An arginine projected from a strand of the target, with a methionine and a leucine just before it in the chain and a proline-containing loop farther along. These residues formed much of the site on a surface-adhesin protein E-like domain-containing protein from Cellvibrionales, which a 72-residue minibinder approached with its second and third helices. Nothing was measured in a laboratory: all structures and outcomes were computed.

Target sequence: MKTLTKIFMLVIVLMFTSSSFSAWTKVKKIDDGTVYYVDFKSIKKQGGYSYFWALSDSPKACIHGHLSGKIYKKVDCMLMRYQDLRFINYKQPMGLGPEDRESYYSPKNHDWKYPKPNSSSEATLKAACGE

Starting binder sequence: METIEEYVKKMEKIIKEIKKSDDFEEFIERRRKLGNQLDKLKKLNPNDPKVKKYEKRMKKIFKELYEKFRNQ

Here is the predicted structure of the unmutated complex.
């Protein structure tokens, strides 16, 4: 086997080792028992923004029977502001099981949200931006 | 049609006013307005040196004022 072939195979393996699994890190628990998480391994930086998955996990189901939800966030860590790009709801905790409902809000206007003090959004952005 | 210098003038005015904010709602509204002007400057020329200059300056101002109001 040629040395170039071995190098090519190594590069391919390295490219695949950086993807595919979630590791939820707790960033905030609020008064109703809901816990918020960030998947730090999902963070991708592009165009001066950070993109990542966050998770909410609740002890009691909402009116639609959902116990958890994943949110794909676009974050401006320089100005501490965000946009929520996708929502996925689950009837099981921790984003487990099949997707029950995908509440897709593609904000065409992309209005920025600024976290309120002491909110889950503040904690999420601080954690993801390394503050 | 607005120029880079006109956006900079608007941003400087808002920076002056945001430092005088009396409550969190004034701060947040002025923060939103300032962010909007920066976004317009980025659309004109995202690589203009003033984009990075104002991002760094706004980051410092927002952090200082945000911490001031978070404890009220």

In the starting model, binder helix 2 set Arg31 against the target's Leu79 and Tyr114, and placed Asp39 and Lys42 near its Arg81. Helix 3 covered the target's Met78 and Leu79 and extended to its Pro117 and Glu122. Each step altered the best design so far, called the parent, and only improvements were carried forward.

## Step 1: D39H

In the prediction, D39H seemed highly unfavorable to binding when placed in the parent. Asp39, on binder helix 2, had formed a salt bridge with target Arg81, and with histidine there the binder could not be placed reliably. Histidine is bulkier and mostly neutral, so loss of the charge pair was a plausible cause.

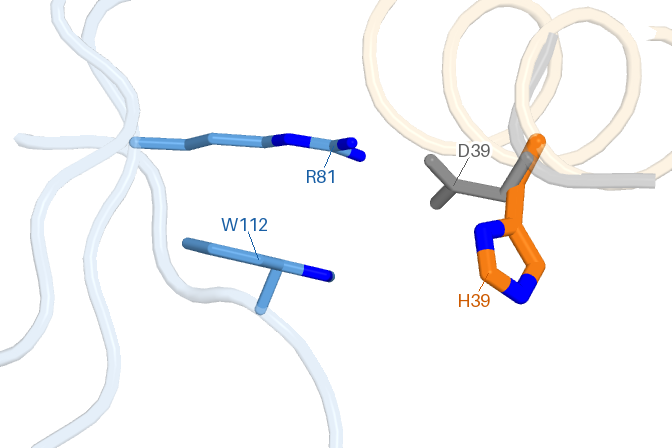
D39H beside target Arg81 and Trp112, with the old side chain in gray, the new one in orange and target residues in blue. The close-ups each come from a single predicted structure, whose polar contacts are dashed; a bond that most other predictions lack is treated as absent in the text.

## Step 2: R32L

The R32L variant was predicted to bind far less avidly than the parent. Arg32, on binder helix 2, had only grazed target Tyr114, yet the leucine variant gave no dependable model of the complex. So marginal a contact did not explain the loss.

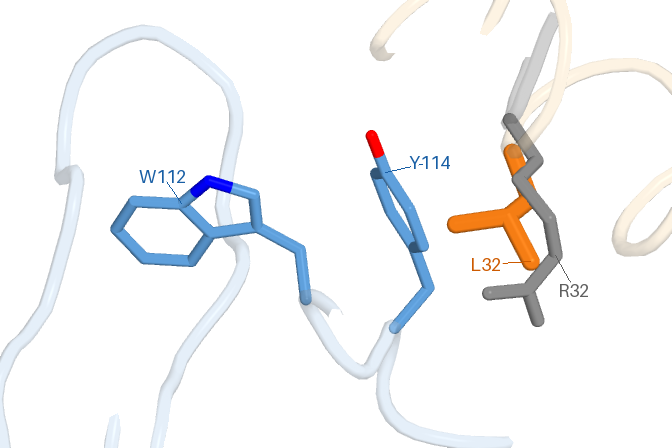
R32L near target Trp112 and Tyr114.

## Step 3: K59R

Judged against the parent, the K59R variant's modelled hold on the target was firmer. Lys59, on binder helix 3, had rested against target Met78. Arginine kept that contact, hydrogen-bonded to the backbone of target Cys77 and Met78, and formed a salt bridge with target Glu131. Its broad guanidinium group can donate hydrogen bonds in several directions at once, which probably suited this loop. K59R was carried forward.

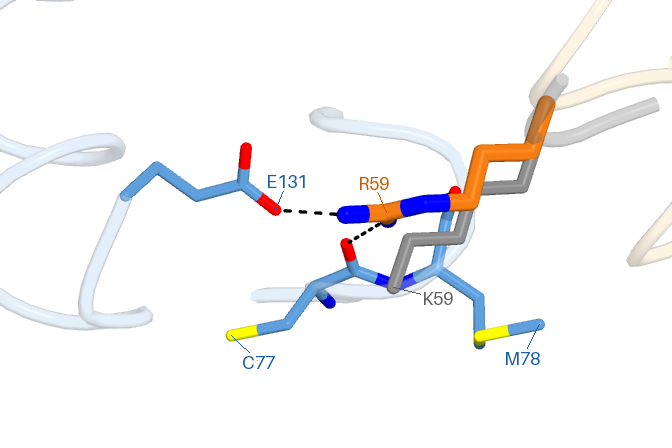
K59R with target Cys77, Met78 and Glu131.

## Step 4: F24I and R32T

Placed together in the parent, F24I and R32T appeared inconsequential for predicted binding. On binder helix 2, Phe24 had lain against target Lys116 and Pro117. Isoleucine kept only the proline contact, while binder Glu25 gained a salt bridge to that lysine. Thr32 brushed target Tyr114 as arginine had, suggesting that position 32 did not require a positive charge. Neither substitution was retained.

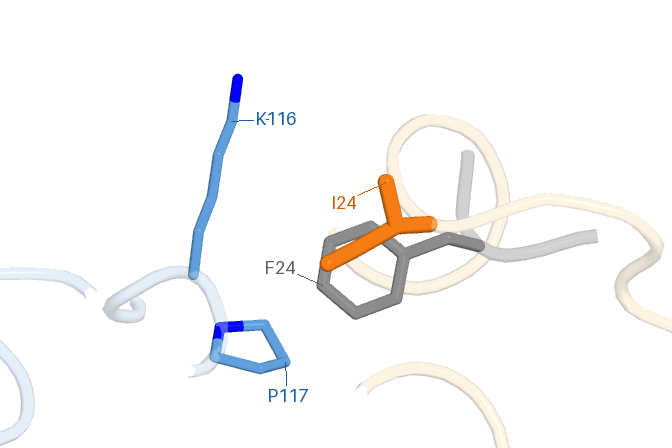
F24I beside target Lys116 and Pro117.

## Step 5: Y66L

The Y66L variant was expected to bind more avidly than the parent. Tyr66, on binder helix 3, had hydrogen-bonded to the backbone of target Pro115 and Lys116 and leaned on target Pro117 and Glu122. Leucine retained only the Pro117 contact. An aliphatic side chain suits a proline ring, but the contacts did not show why giving up hydrogen bonds should help. Y66L joined K59R in the parent.

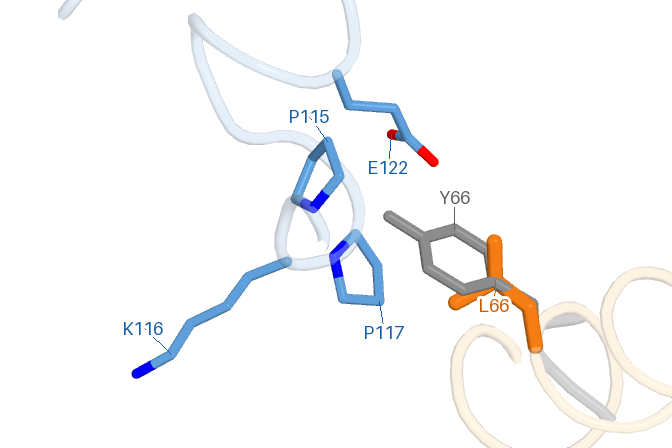
Y66L with target Pro115, Lys116, Pro117 and Glu122.

## Step 6: I28Q and K33E

With I28Q and K33E, the computed hold on the target was firmer than the parent's. Neither position, both on binder helix 2, had made a lasting target contact. Gln28 now hydrogen-bonded to the backbone of target Tyr114, and binder Arg31 gained a bond to the backbone of target Pro115, whereas Glu33 remained unengaged. The glutamine amide was therefore the likelier contributor, although the substitutions were not tested separately. Both were carried forward.

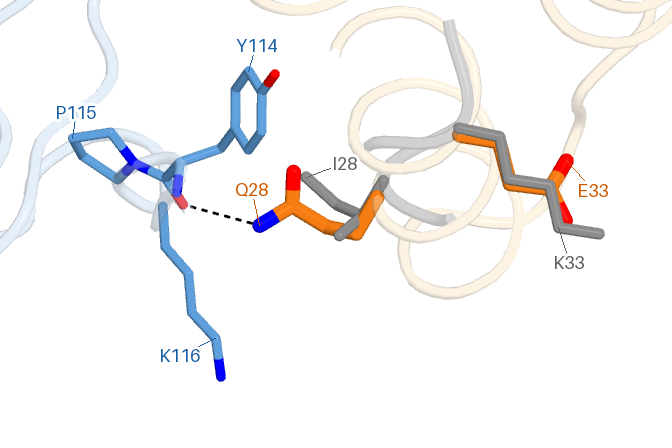
I28Q and K33E with target Tyr114, Pro115 and Lys116.

## Step 7: Q28Y and K42Y

Modelled in the parent, Q28Y and K42Y seemed strongly unfavorable to binding. Binder Tyr28 lay against target Tyr114 without glutamine's backbone hydrogen bond, and binder Arg31 lost its bond to target Pro115. Farther along helix 2, replacing Lys42 removed a positive charge near target Arg81, but the tyrosine found no stable partner. The lost backbone bonds may have outweighed any relief of repulsion, though either substitution could have contributed.

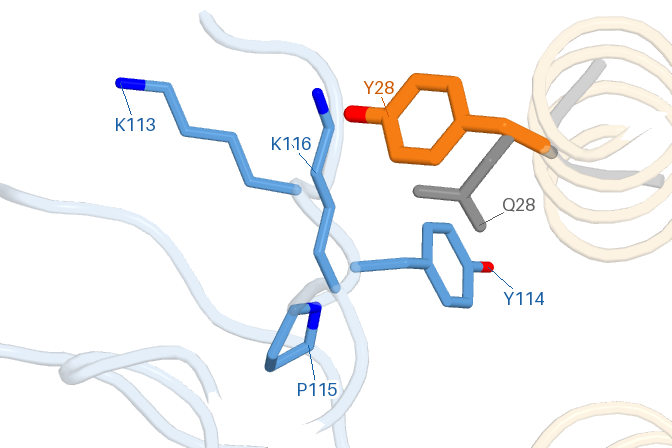
Q28Y beside target Lys113, Tyr114, Pro115 and Lys116.

## Step 8: E55D

The E55D variant was predicted to bind much less avidly than the parent. Glu55, on binder helix 3, had only skimmed target Met78 and Leu79. The shorter aspartate settled against that methionine, as did binder Leu38. Meanwhile, binder Arg59 lost its backbone bonds to target Cys77 and Met78, and binder Arg31 switched from the backbone of target Pro115 to that of Leu79 and Met80. Removing a single methylene group had apparently rearranged the interface, even with the charge preserved.

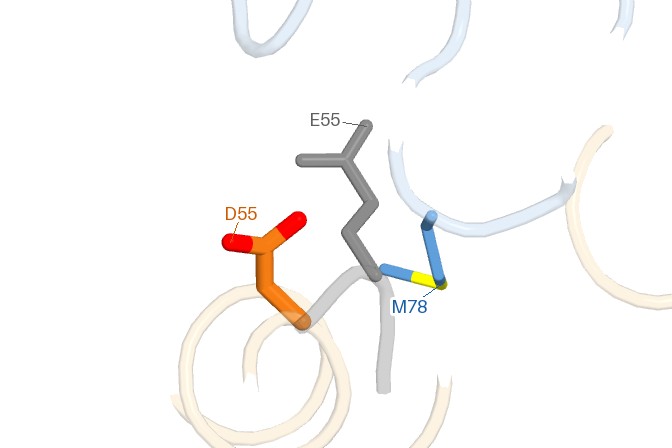
E55D beside target Met78, with the old binder laid onto the new pose.

## Step 9: R31V and E55N

Relative to the parent, the variant with R31V and E55N had a far looser predicted hold. Binder Val31 still touched target Tyr114, but its side chain could not replace arginine's hydrogen bond to the Pro115 backbone. Binder Asn55 made only glancing contact with target Leu79. Elsewhere, binder Phe62 left target Leu79 for Tyr114, and the backbone of binder Arg70 gained a bond to target Asn118. Because position 55 had already proved sensitive, the loss could not be assigned to R31V alone.

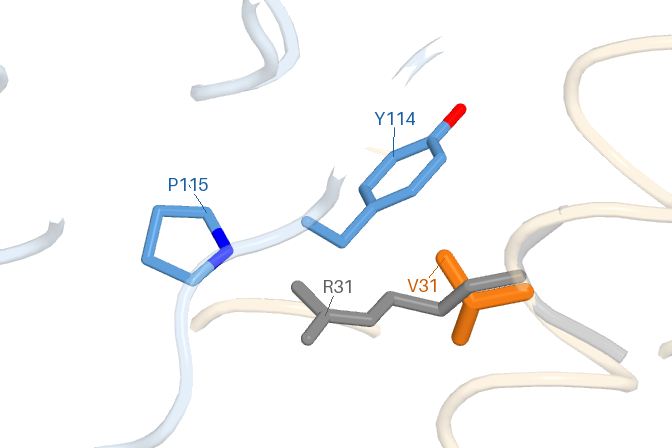
R31V with target Tyr114 and Pro115.

## Step 10: R32V

R32V seemed to make little difference to the parent's computed binding. Valine nestled against target Tyr114, which arginine had scarcely reached, and binder Phe62 also gained contact with that ring. The added packing brought no evident benefit, and the parent was kept. Why valine was tolerated here when leucine had not been in the starting design remained unclear.

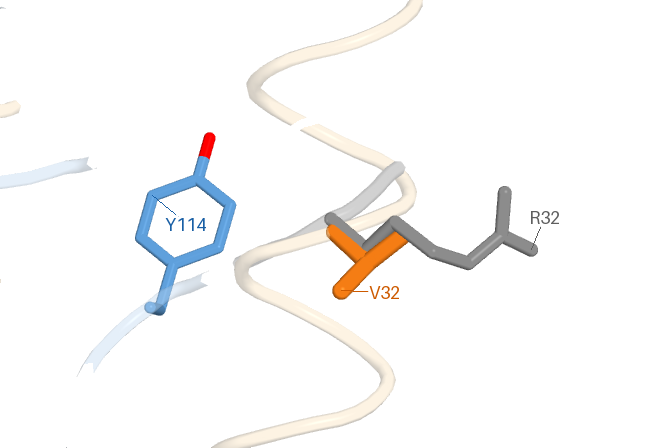
R32V beside target Tyr114.

## Step 11: D39L

The D39L variant was expected to bind far less avidly than the parent. Binder Asp39 by now both paired with target Arg81 and hydrogen-bonded to target Trp112, and leucine left the complex without a credible arrangement. Leucine branches much as aspartate does but is nonpolar, which pointed to the carboxylate as the important feature.

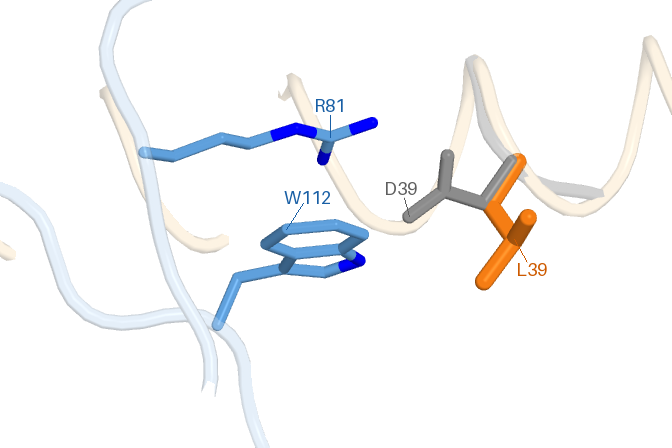
D39L near target Arg81 and Trp112, with the variant laid onto the parent's pose.

## Step 12: K43E

Judged against the parent, the K43E variant's predicted hold was neither appreciably firmer nor looser. Neither lysine nor glutamate at this position on binder helix 2 engaged the target consistently, which probably explained why reversing the charge mattered so little. The substitution was not kept.

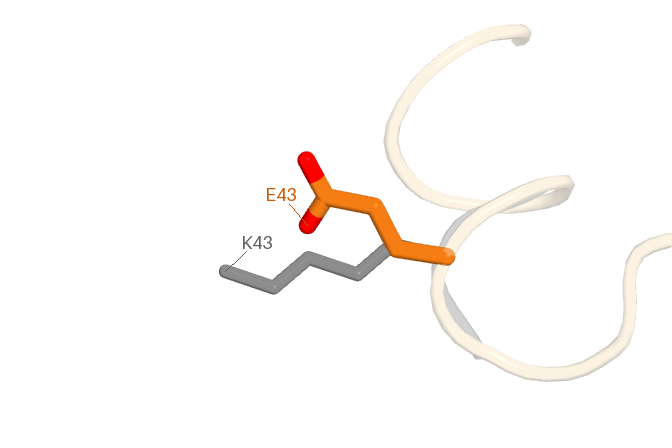
K43E on the binder, with no target residue close enough to be drawn.

## Step 13: F24Q and D39G

Together, F24Q and D39G appeared very unfavorable to the parent's modelled binding. They removed the aromatic ring that had met target Lys116 and Pro117 and the carboxylate that had engaged target Arg81 and Trp112, and no trustworthy complex emerged. The earlier results at binder position 39 suggested that glycine could have sufficed for the loss, leaving the effect of F24Q unknown.

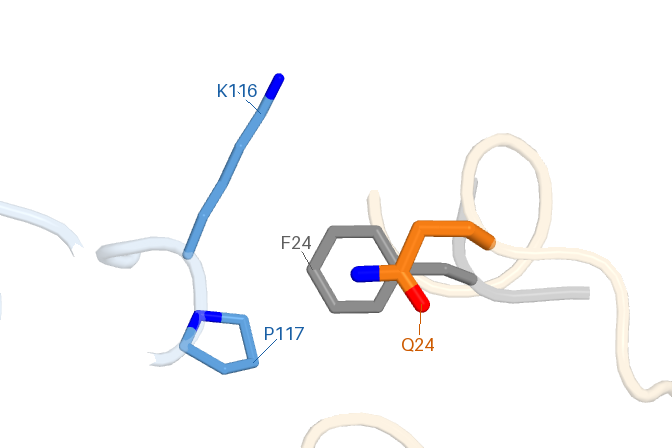
F24Q near target Lys116 and Pro117, with the variant laid onto the parent's pose.

## Step 14: L66Y

The L66Y variant, which reversed step 5, was predicted to bind about as well as the parent. Binder Leu66 had touched only target Pro117. Tyrosine kept that contact, lay against target Lys116, and hydrogen-bonded to its backbone and to target Glu122. The extra bonds again gave no advantage, but leucine's earlier lead did not recur, perhaps because the surrounding design had changed. Leu66 stayed.

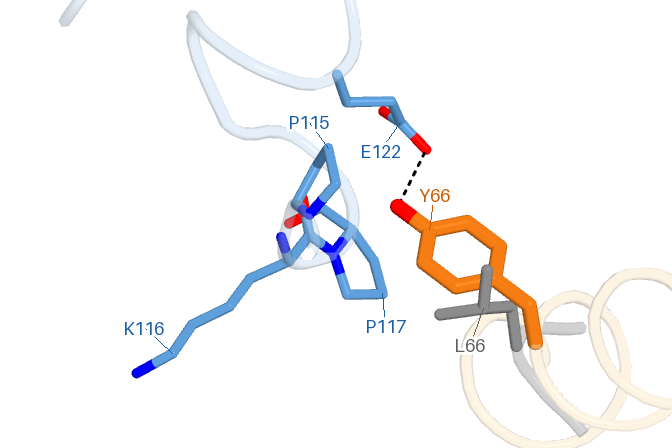
L66Y with target Pro115, Lys116, Pro117 and Glu122.

## Step 15: F24M and R70E

With F24M and R70E, the computed hold was about as firm as the parent's. Binder Met24 preserved the packing against target Lys116 and Pro117. On helix 3, Arg70 had paired with target Glu122 while lying near the positive Lys126; glutamate paired with Lys126 while lying near the negative Glu122, and still touched target Pro117 and Asn118. Attraction and repulsion may simply have traded places. New contacts from binder Glu25 and Gln28 to target Lys116, and from binder Arg31 to the target's Met80 backbone, brought no net gain. Neither substitution was retained.

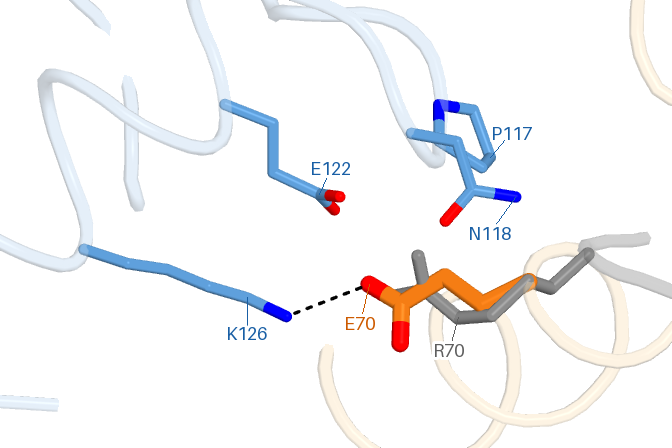
R70E with target Pro117, Asn118, Glu122 and Lys126.

## Step 16: Q28I and M58F

Placed in the parent, Q28I and M58F seemed highly unfavorable to predicted binding. Binder Ile28 lost the hydrogen bond to the target's Tyr114 backbone and made no steady contact in its place. On helix 3, Phe58 rested on target Leu79 as methionine had. The missing bond fitted steps 6 and 7, although the larger, stiffer phenylalanine could also have been responsible.

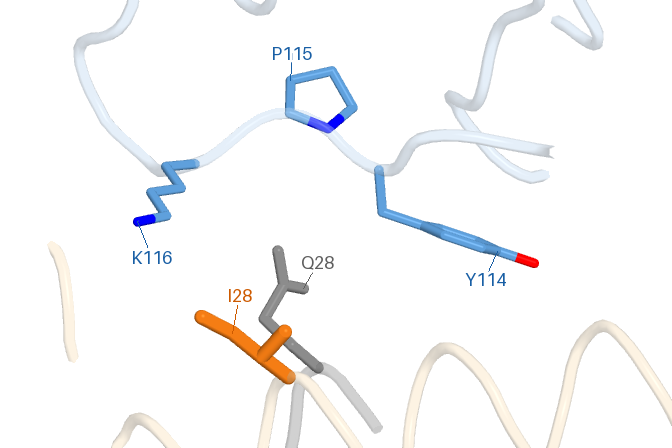
Q28I near target Tyr114, Pro115 and Lys116.

## The resulting design

The best design was the one reached in step 6, carrying I28Q, K33E, K59R and Y66L. It was predicted to bind far better than the starting binder, with a confidently modelled interface.

Final binder sequence: METIEEYVKKMEKIIKEIKKSDDFEEFQERRRELGNQLDKLKKLNPNDPKVKKYEKRMRKIFKELLEKFRNQ

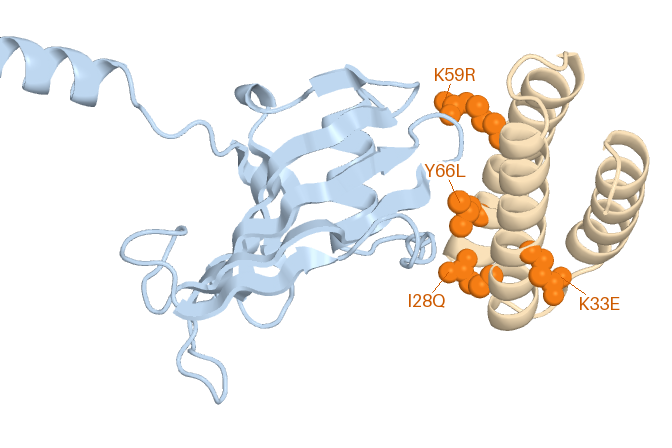
The whole final complex, with the target in pale blue, the binder in pale orange and side chains that differ from the start as orange spheres.

The predictions most clearly favored aspartate at binder position 39, facing target Arg81 and Trp112. They also favored side chains that donate hydrogen bonds to the target's loop backbones: Arg59 at target Cys77 and Met78, with a salt bridge to Glu131, and, on the evidence of paired substitutions, Gln28 at target Tyr114 and Arg31 at target Pro115. Nonpolar packing completed the interface, with binder Met58 and Phe62 on target Leu79, and binder Phe24 and Leu66 on target Pro117.

The models tolerated other hydrophobic residues at binder position 24, tyrosine at 66 in the final background, and either charge at 43 and 70. They argued against replacing Asp39, shortening Glu55, putting leucine at 32, and making combinations that stripped positions 28 or 31 of their hydrogen bonds to the target's backbone.